Designing a nanobody against schistosome MAD2A

The surface this nanobody covers brings together a helix bearing aromatic and aliphatic side chains, a neighbouring strand, and loops rich in polar and charged groups. It belongs to MAD2A, a mitotic spindle assembly checkpoint protein from Schistosomatidae. Every structure and binding effect described here is computed, and none has been measured.

Target sequence: MSTETSSSISLKGSAELLTDYFFYALNSILYQRGIYPSASFKQNIKYDLSVLVTTDENLIKYLNVILNQVKNWLEDGSVHRLALIIKSVKTDEVLERWQFDMTTEKTDTSNSVGTKSLAQIQSEIQGVIRQIVASNTFLPVLNSSCTFELLVYADRNANVPTSWEETGPQFIVNSTEIKLRSISTTLHRVDHTVSYKRSI

Starting nanobody: QVQLVESGGGLVQAGGSLRLSCTASGRADFIHRMAWFRQAPGKEREFLATVLWFGGNTYYMDSVKGRFTISRDKGKNTVYLQMDSLKPEDTAVYYCTARLYFNPDKDYWGQGTQVTVSS

Computed backbone of the complex, before any changes:
């Protein structure tokens, strides 16, 4: 994963790379924000970082079902956003939103030489994962039991699995928004935003 | 569709215990949480307790905290309500509910099971 190459990344390769990243990013958020007990996570090495991954086989299966569909939609350009919503179990109130905004990147019109090495892409991934790992330093403490939901925003005509249901908007009242670093594979760009409810 | 079937209700003397079960079947993939409610005659439906399917975190209303215990068996898609130190005021129809990750705005409901606590 660390070897630099000058070869172009394929659309399938870009989608696979990003959905692999999403798996570790989502796990890191669930760990760092305390959605599940720390003892239910296991340490892995990925992107030359120590990352935490859930040991709950059903949660892994759930994440993989979502991310396999996101991968297909990245390949055909029909997905726009993946959001991890953190809610209070007691009040059902949305407290925090982690937002991954996905766009298809155009080739630069005047400069087709904009190659980006795999090492550069993975360095950008490292950067965002480090921000997630440090998130407790800039986000408010979650004082009550919380749960999460994943929302995927796709084109109206996208092939949606029959078991998936549409849901209403999930707004945070009096929110503050923090922009995190972006990732670009040259074919796809992911912009990251975390929003949270202001306590004061 | 998801089907929920409660069992374990019945008649019990005050101070006694019962264990309710509720099994989710059908298209019950990826349960988010299951919960117990009750409805006494002439009263509104009352939330009692919930368990999150991933991680197993629980939340209880104060009226039952310390006497009732919610638990789940992920392999059986089953939630339990252990009810101890039962009082006549606990007499009600007990309902199981489920919410799924892919249907976040819909709660599925069982038909209910009667619990009667005699003095």
């Amino acid at each position: 994963m660390s070897t630099e190459t000058s070869s172009s990344i394929s659309l399938k390769g870009s989608a696979e790379l990003l959905t692999d990243y999403f798996f570790y990013a989502l796990n890191s958020i669930l760990y760092q924000r305390g959605i599940y007990p720390s003892a239910s996570f296991k340490q892995n090495i990925k992107y030359d970082l120590s990352v935490l991954v859930t040991t709950d086989e059903n949660l892994i299966k759930y994440l993989n079902v979502i991310l396999n569909q996101v991968k297909n939609w990245l390949e055909d350009g029909s997905v726009h956003r993946l959001a991890l919503i953190i809610k209070s179990v007691k009040t059902d109130e949305v407290l925090e939103r982690w937002q991954f905004d996905m766009t298809t990147e155009k080739t630069d019109t005047s400069n087709s030489v904009g190659t980006k090495s795999l090492a550069q892409i993975q360095s950008e991934i490292q950067g965002v994962i480090r921000q997630i790992v440090a998130s407790n330093t800039f986000l408010p403490v979650l004082n009550s039991s919380c749960t999460f939901e994943l929302l995927v925003y796709a084109d109206r005509n996208a092939n949606v699995p029959t078991s998936w249901e549409e849901t209403g908007p999930q707004f945070i009242v009096n929110s503050t928004e923090i922009k995190l670093r972006s990732i670009s594979t040259t074919l796809h760009r992911v912009d990251h935003t975390v929003s949270y409810k202001r306590s004061i | 569709q998801v089907q929920l079937v409660e069992s374990g209700g019945g008649l019990v003397q005050a101070g006694g215990s019962l264990r309710l079960s509720c099994t989710a079947s059908g298209r019950a993939d990826f349960i988010h949480r299951m919960a117990w409610f009750r409805q006494a005659p002439g009263k509104e439906r009352e939330f009692l307790a919930t368990v999150l399917w991933f991680g197993g975190n629980t939340y209880y209303m104060d009226s039952v905290k310390g006497r009732f215990t919610i638990s789940r068996d992920k392999g059986k898609n089953t939630v339990y309500l252990q009810m101890d130190s039962l009082k006549p005021e606990d007499t009600a129809v007990y309902y199981c509910t489920a919410r799924l990750y892919f249907n976040p705005d819909k709660d599925y409901w069982g038909q209910g099971t009667q619990v009667t606590v005699s003095s």

Residues are numbered sequentially along each chain, without an antibody numbering scheme. Each mutant is made from the current lead, the best design so far, and compared with it.

Q: What happens with histidine in place of Tyr101, in CDR3 of the starting nanobody?

A: The mutant is a better predicted binder and becomes the current lead. Tyrosine rests against the target's Tyr62 and Phe148, and the smaller histidine ring keeps both partners, so the contacts do not explain the gain.

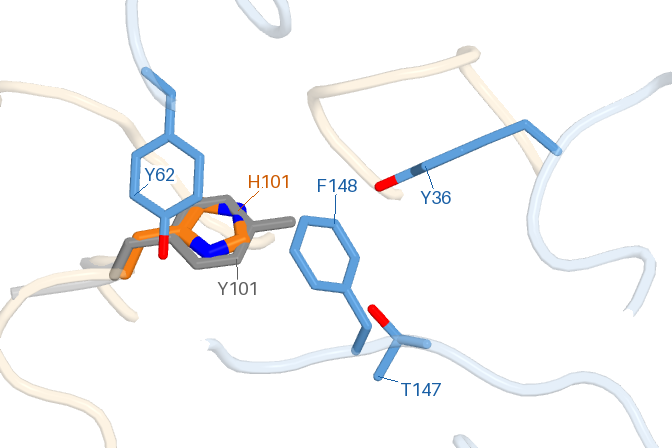
Histidine (new, orange) in place of Tyr101 (old, gray), with target residues Tyr36, Tyr62, Thr147 and Phe148 in blue. These views use one predicted model apiece and draw its polar contacts as dashes; the text counts only contacts that most of the models share.

Q: What about tyrosine in place of Leu52, in CDR2?

A: This mutation is predicted to be beneficial and is carried forward. Like leucine, tyrosine lies against the target's Val89 and Thr147, but contacts change around it. Binder Phe54 reaches target Phe148, binder Asn57 hydrogen-bonds to target Ser145, and binder Pro104 meets target Thr167. Meanwhile, binder Arg99 gives up its salt bridge to target Asp92, and the binder's His32 and His101 lose, respectively, a hydrogen bond and packing with Phe148. The larger ring may settle the interface into a more favourable arrangement.

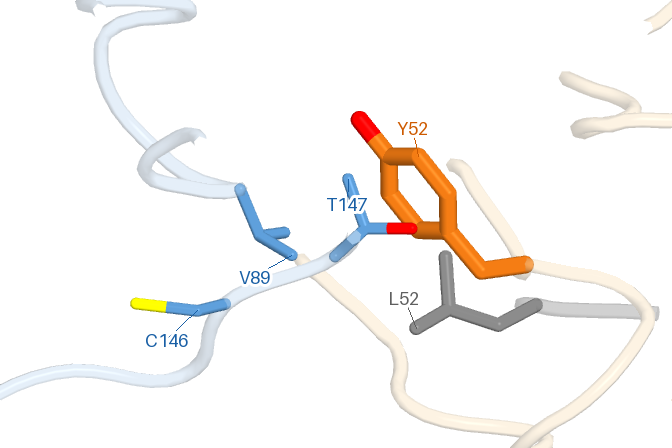
Tyrosine in place of Leu52, beside target Val89, Cys146 and Thr147.

Q: How does the design respond to arginine in place of Phe30, in CDR1?

A: It is predicted to bind far worse. Phenylalanine covers Lys61, Tyr62 and Val65 on the target helix, whereas the mutant cannot be placed reliably on the target. A flexible, charged side chain is probably a poor substitute for a ring on this largely nonpolar patch.

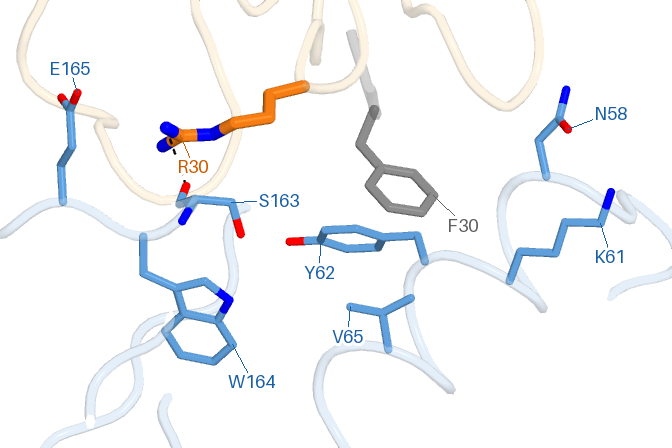
Arginine in place of Phe30, with target residues including Lys61, Tyr62 and Val65.

Q: Suppose CDR3 carries histidine in place of Arg99. What follows?

A: The mutant is a poorer predicted binder. In the current lead, arginine only grazes the target's Asp92, and histidine makes no lasting contact with the target. Even without a salt bridge, a positive charge near that carboxylate may supply an attraction that the shorter, mostly neutral histidine lacks.

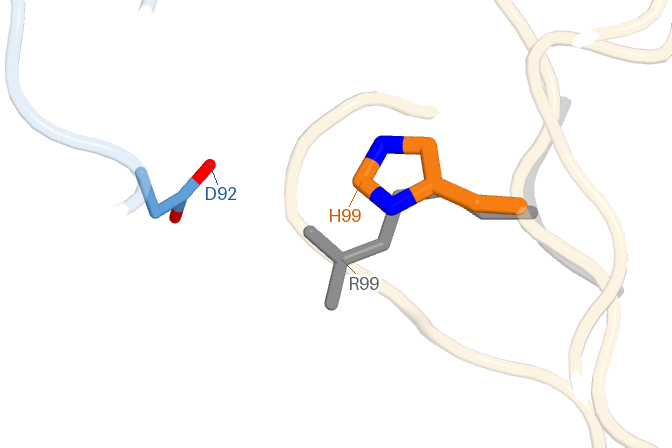
Histidine in place of Arg99, shown with target Asp92.

Q: What is the effect of leucine in place of Phe54, in CDR2?

A: The result is far inferior by the computed score. Phenylalanine nestles among the target's Tyr36, Asn58, Leu59, Tyr62 and Phe148. Leucine touches the same residues and even adds a backbone hydrogen bond with Tyr36, so the list of partners does not account for the loss. A broad, flat ring may fill this aromatic pocket better than a branched chain.

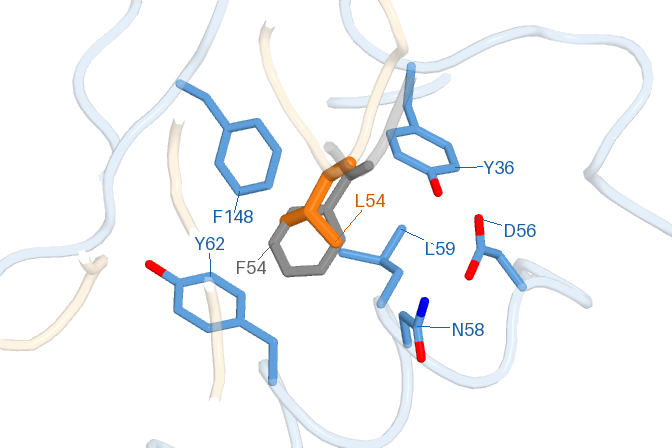
Leucine in place of Phe54, among target Tyr36, Asn58, Leu59, Tyr62 and Phe148.

Q: Staying in CDR2, what does lysine in place of Tyr59 do?

A: This mutant is predicted to bind better and takes over as the current lead. Tyrosine leans on the target's Lys90. Lysine keeps that contact, reaches Val89 as well, and hydrogen-bonds to the backbone of Lys90. Although like charges repel, the long hydrocarbon stem can plausibly lie along the loop while its amino group finds a backbone carbonyl.

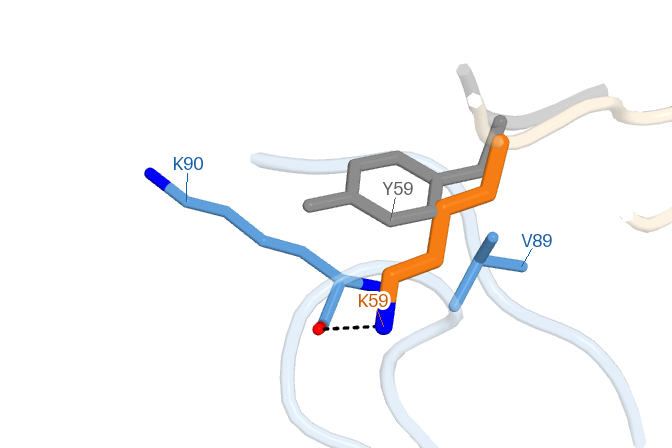
Lysine in place of Tyr59, next to target Val89 and Lys90.

Q: What should we expect from aspartate in place of Asn103, in CDR3?

A: The mutation is predicted to be strongly deleterious. Asparagine sits against the target's Glu165, and with aspartate no dependable binding arrangement emerges. Since the shape hardly changes, the likely cause is repulsion between the new negative charge and the glutamate.

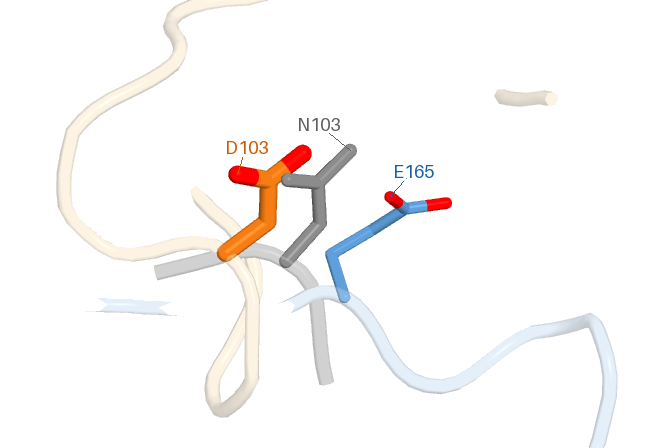
Aspartate in place of Asn103, overlaid on the current lead's pose beside target Glu165.

Q: What if CDR2 now has leucine in place of Tyr52, restoring the original residue?

A: The mutant is a far poorer predicted binder. Tyrosine rests on the target's Val89 and Thr147, while with leucine the whole nanobody's placement becomes uncertain. Leucine reaches those same residues in the starting design, but the binder now carries His101 and Lys59. This suggests that what position 52 needs depends on the rest of the sequence.

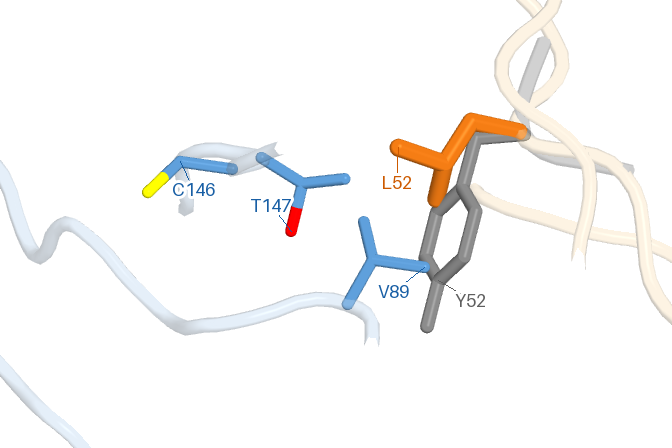
Leucine in place of Tyr52, overlaid on the current lead's pose with target Val89, Cys146 and Thr147.

Q: How does arginine in place of Tyr52 fare at that same binder position?

A: It is predicted to bind much worse. Arginine hydrogen-bonds to the target's Thr147 but does not reproduce tyrosine's packing against Val89 and Thr147, and the nanobody docks differently. Length and a polar tip apparently cannot stand in for the ring.

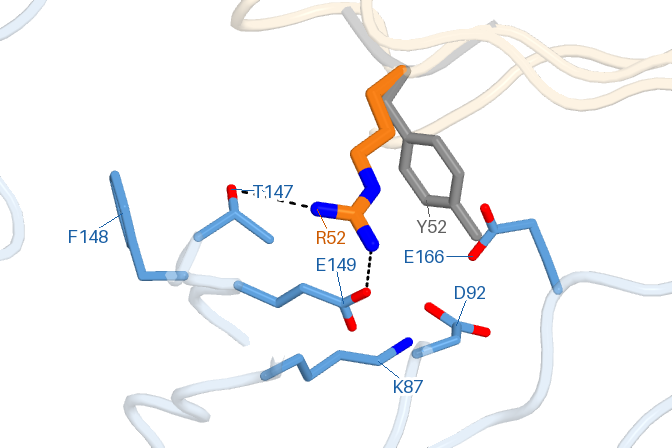
Arginine in place of Tyr52, with the two binders superimposed near target Lys87, Asp92, Thr147 and Glu149.

Q: Over in CDR1, what comes of histidine in place of Arg27?

A: The mutation is predicted to be roughly neutral, and the current lead keeps its arginine. That side chain just brushes the target's Thr162, and histidine has no persistent partner. This peripheral position seems to contribute little with either residue.

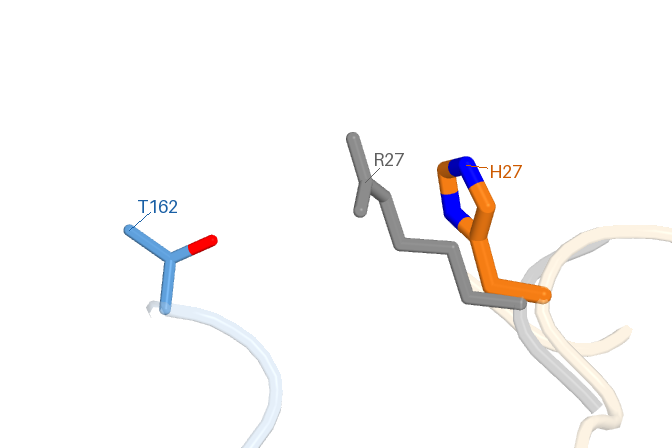
Histidine in place of Arg27, shown with target Thr162.

Q: What changes with tyrosine in place of His32, also in CDR1?

A: This design is far inferior by the computed score. Histidine touches Thr147 and Glu149 on the target strand and hydrogen-bonds to the latter, while tyrosine retains only the packing against Glu149. The nanobody shifts, so that its Phe30 leaves target Lys61 and Tyr62 and its Asn57 loses the hydrogen bond to target Ser145. The larger ring probably does not fit, and the disturbance spreads.

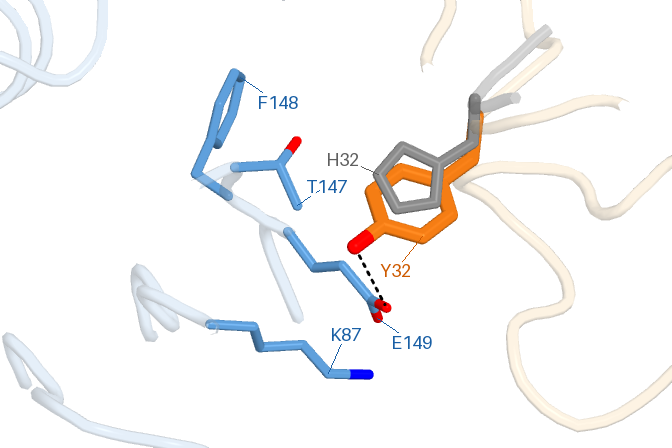
Tyrosine in place of His32, with target Lys87, Thr147, Phe148 and Glu149.

Q: What does tryptophan in place of Phe102 bring to CDR3?

A: The mutant is predicted to bind worse. Both rings contact the target's Tyr62, Val65, Ile66 and Trp164, but with tryptophan the backbone-to-backbone hydrogen bond to target Glu165 disappears. Binder His32 also loses its hydrogen bond to target Glu149, and binder Asp105 its packing against target Thr167. Making room for the extra bulk may pull these groups out of alignment.

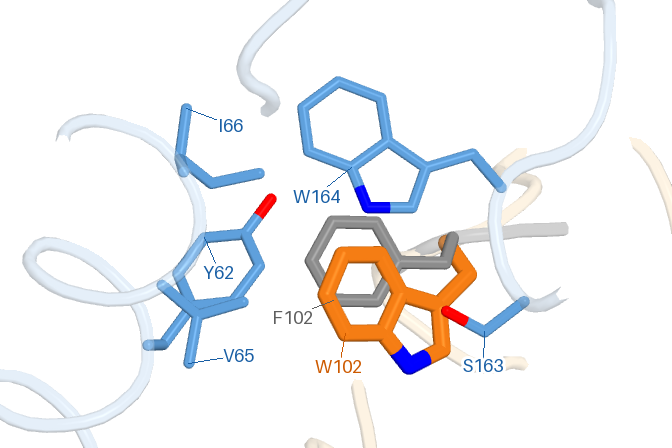
Tryptophan in place of Phe102, among target Tyr62, Val65, Ile66 and Trp164.

Q: Consider glycine in place of Tyr52, in CDR2. What is the result?

A: It is predicted to be highly deleterious. Without a side chain, the position loses its hold on the target's Val89 and Thr147, and the nanobody adopts another pose. Together with the leucine and arginine mutants, this suggests that the ring helps seat the current lead, though glycine may also loosen the loop.

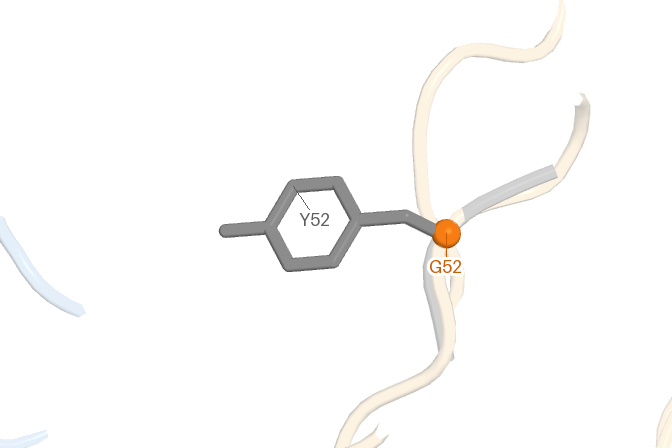
Glycine in place of Tyr52, with the two binders superimposed.

Q: How does the nanobody do with asparagine in place of Phe54, in CDR2?

A: It is a much poorer predicted binder. Phenylalanine occupies the pocket formed by target residues such as Tyr36, Leu59 and Phe148, and the asparagine mutant yields no trustworthy pose. A small polar amide is probably ill suited there. Since leucine also falls short, the pocket appears to favour aromatic size and shape as well as nonpolar character.

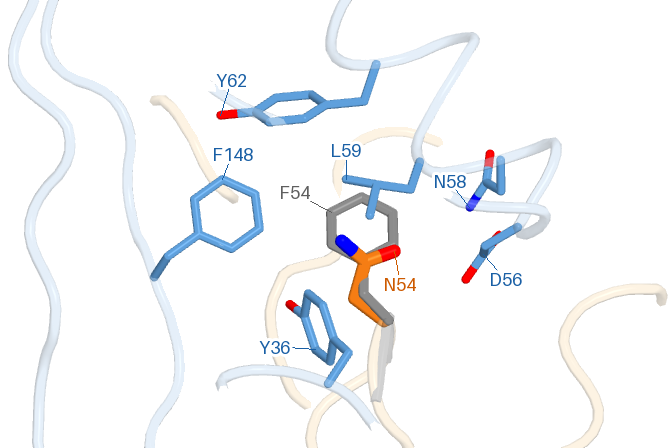
Asparagine in place of Phe54, overlaid on the current lead's pose among target Tyr36, Leu59, Tyr62 and Phe148.

Q: What happens with proline in place of Phe30, in CDR1?

A: The mutant is predicted to bind far worse. Where phenylalanine spans the target's Lys61, Tyr62 and Val65, proline reaches only Tyr62, and it may also constrain the loop backbone. As with arginine here, the simplest reading is that the helix has lost its aromatic cover.

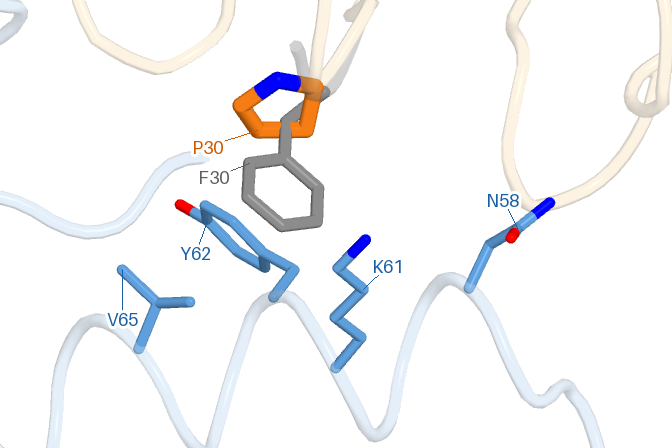
Proline in place of Phe30, with target Asn58, Lys61, Tyr62 and Val65.

The best design overall carries histidine in place of Tyr101, tyrosine in place of Leu52 and lysine in place of Tyr59. It is a far better predicted binder than the starting nanobody, and its interface is modelled with confidence.

Final nanobody: QVQLVESGGGLVQAGGSLRLSCTASGRADFIHRMAWFRQAPGKEREFLATVYWFGGNTKYMDSVKGRFTISRDKGKNTVYLQMDSLKPEDTAVYYCTARLHFNPDKDYWGQGTQVTVSS

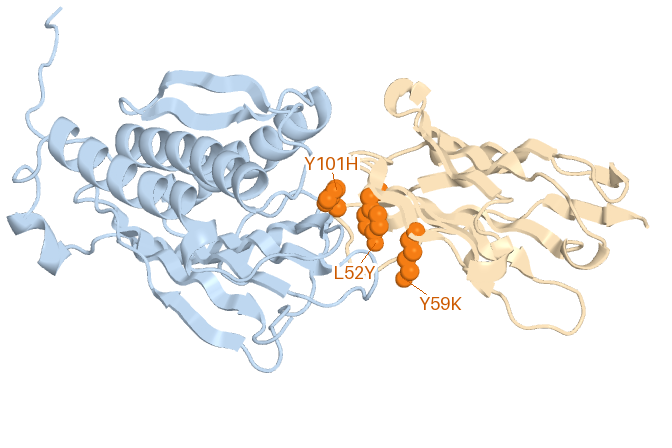
The final complex, with the target in pale blue, the binder in pale orange and the side chains that differ from the start as orange spheres.

For this target, the predictions favour phenylalanines at binder positions 30, 54 and 102, gathered around the helix at target Tyr62. They favour tyrosine at binder position 52, against target Val89 and Thr147, and a compact, hydrogen-bonding histidine at 32, facing target Glu149. Around that core, they prefer the binder to have lysine at 59 to reach the target backbone, histidine at 101, arginine at 99 near target Asp92, and neutral asparagine at 103.

The changes to avoid, by the same predictions, are removing the binder's aromatic rings at 30, 52 or 54, enlarging those at 32 or 102, and placing a negative charge beside the target's Glu165.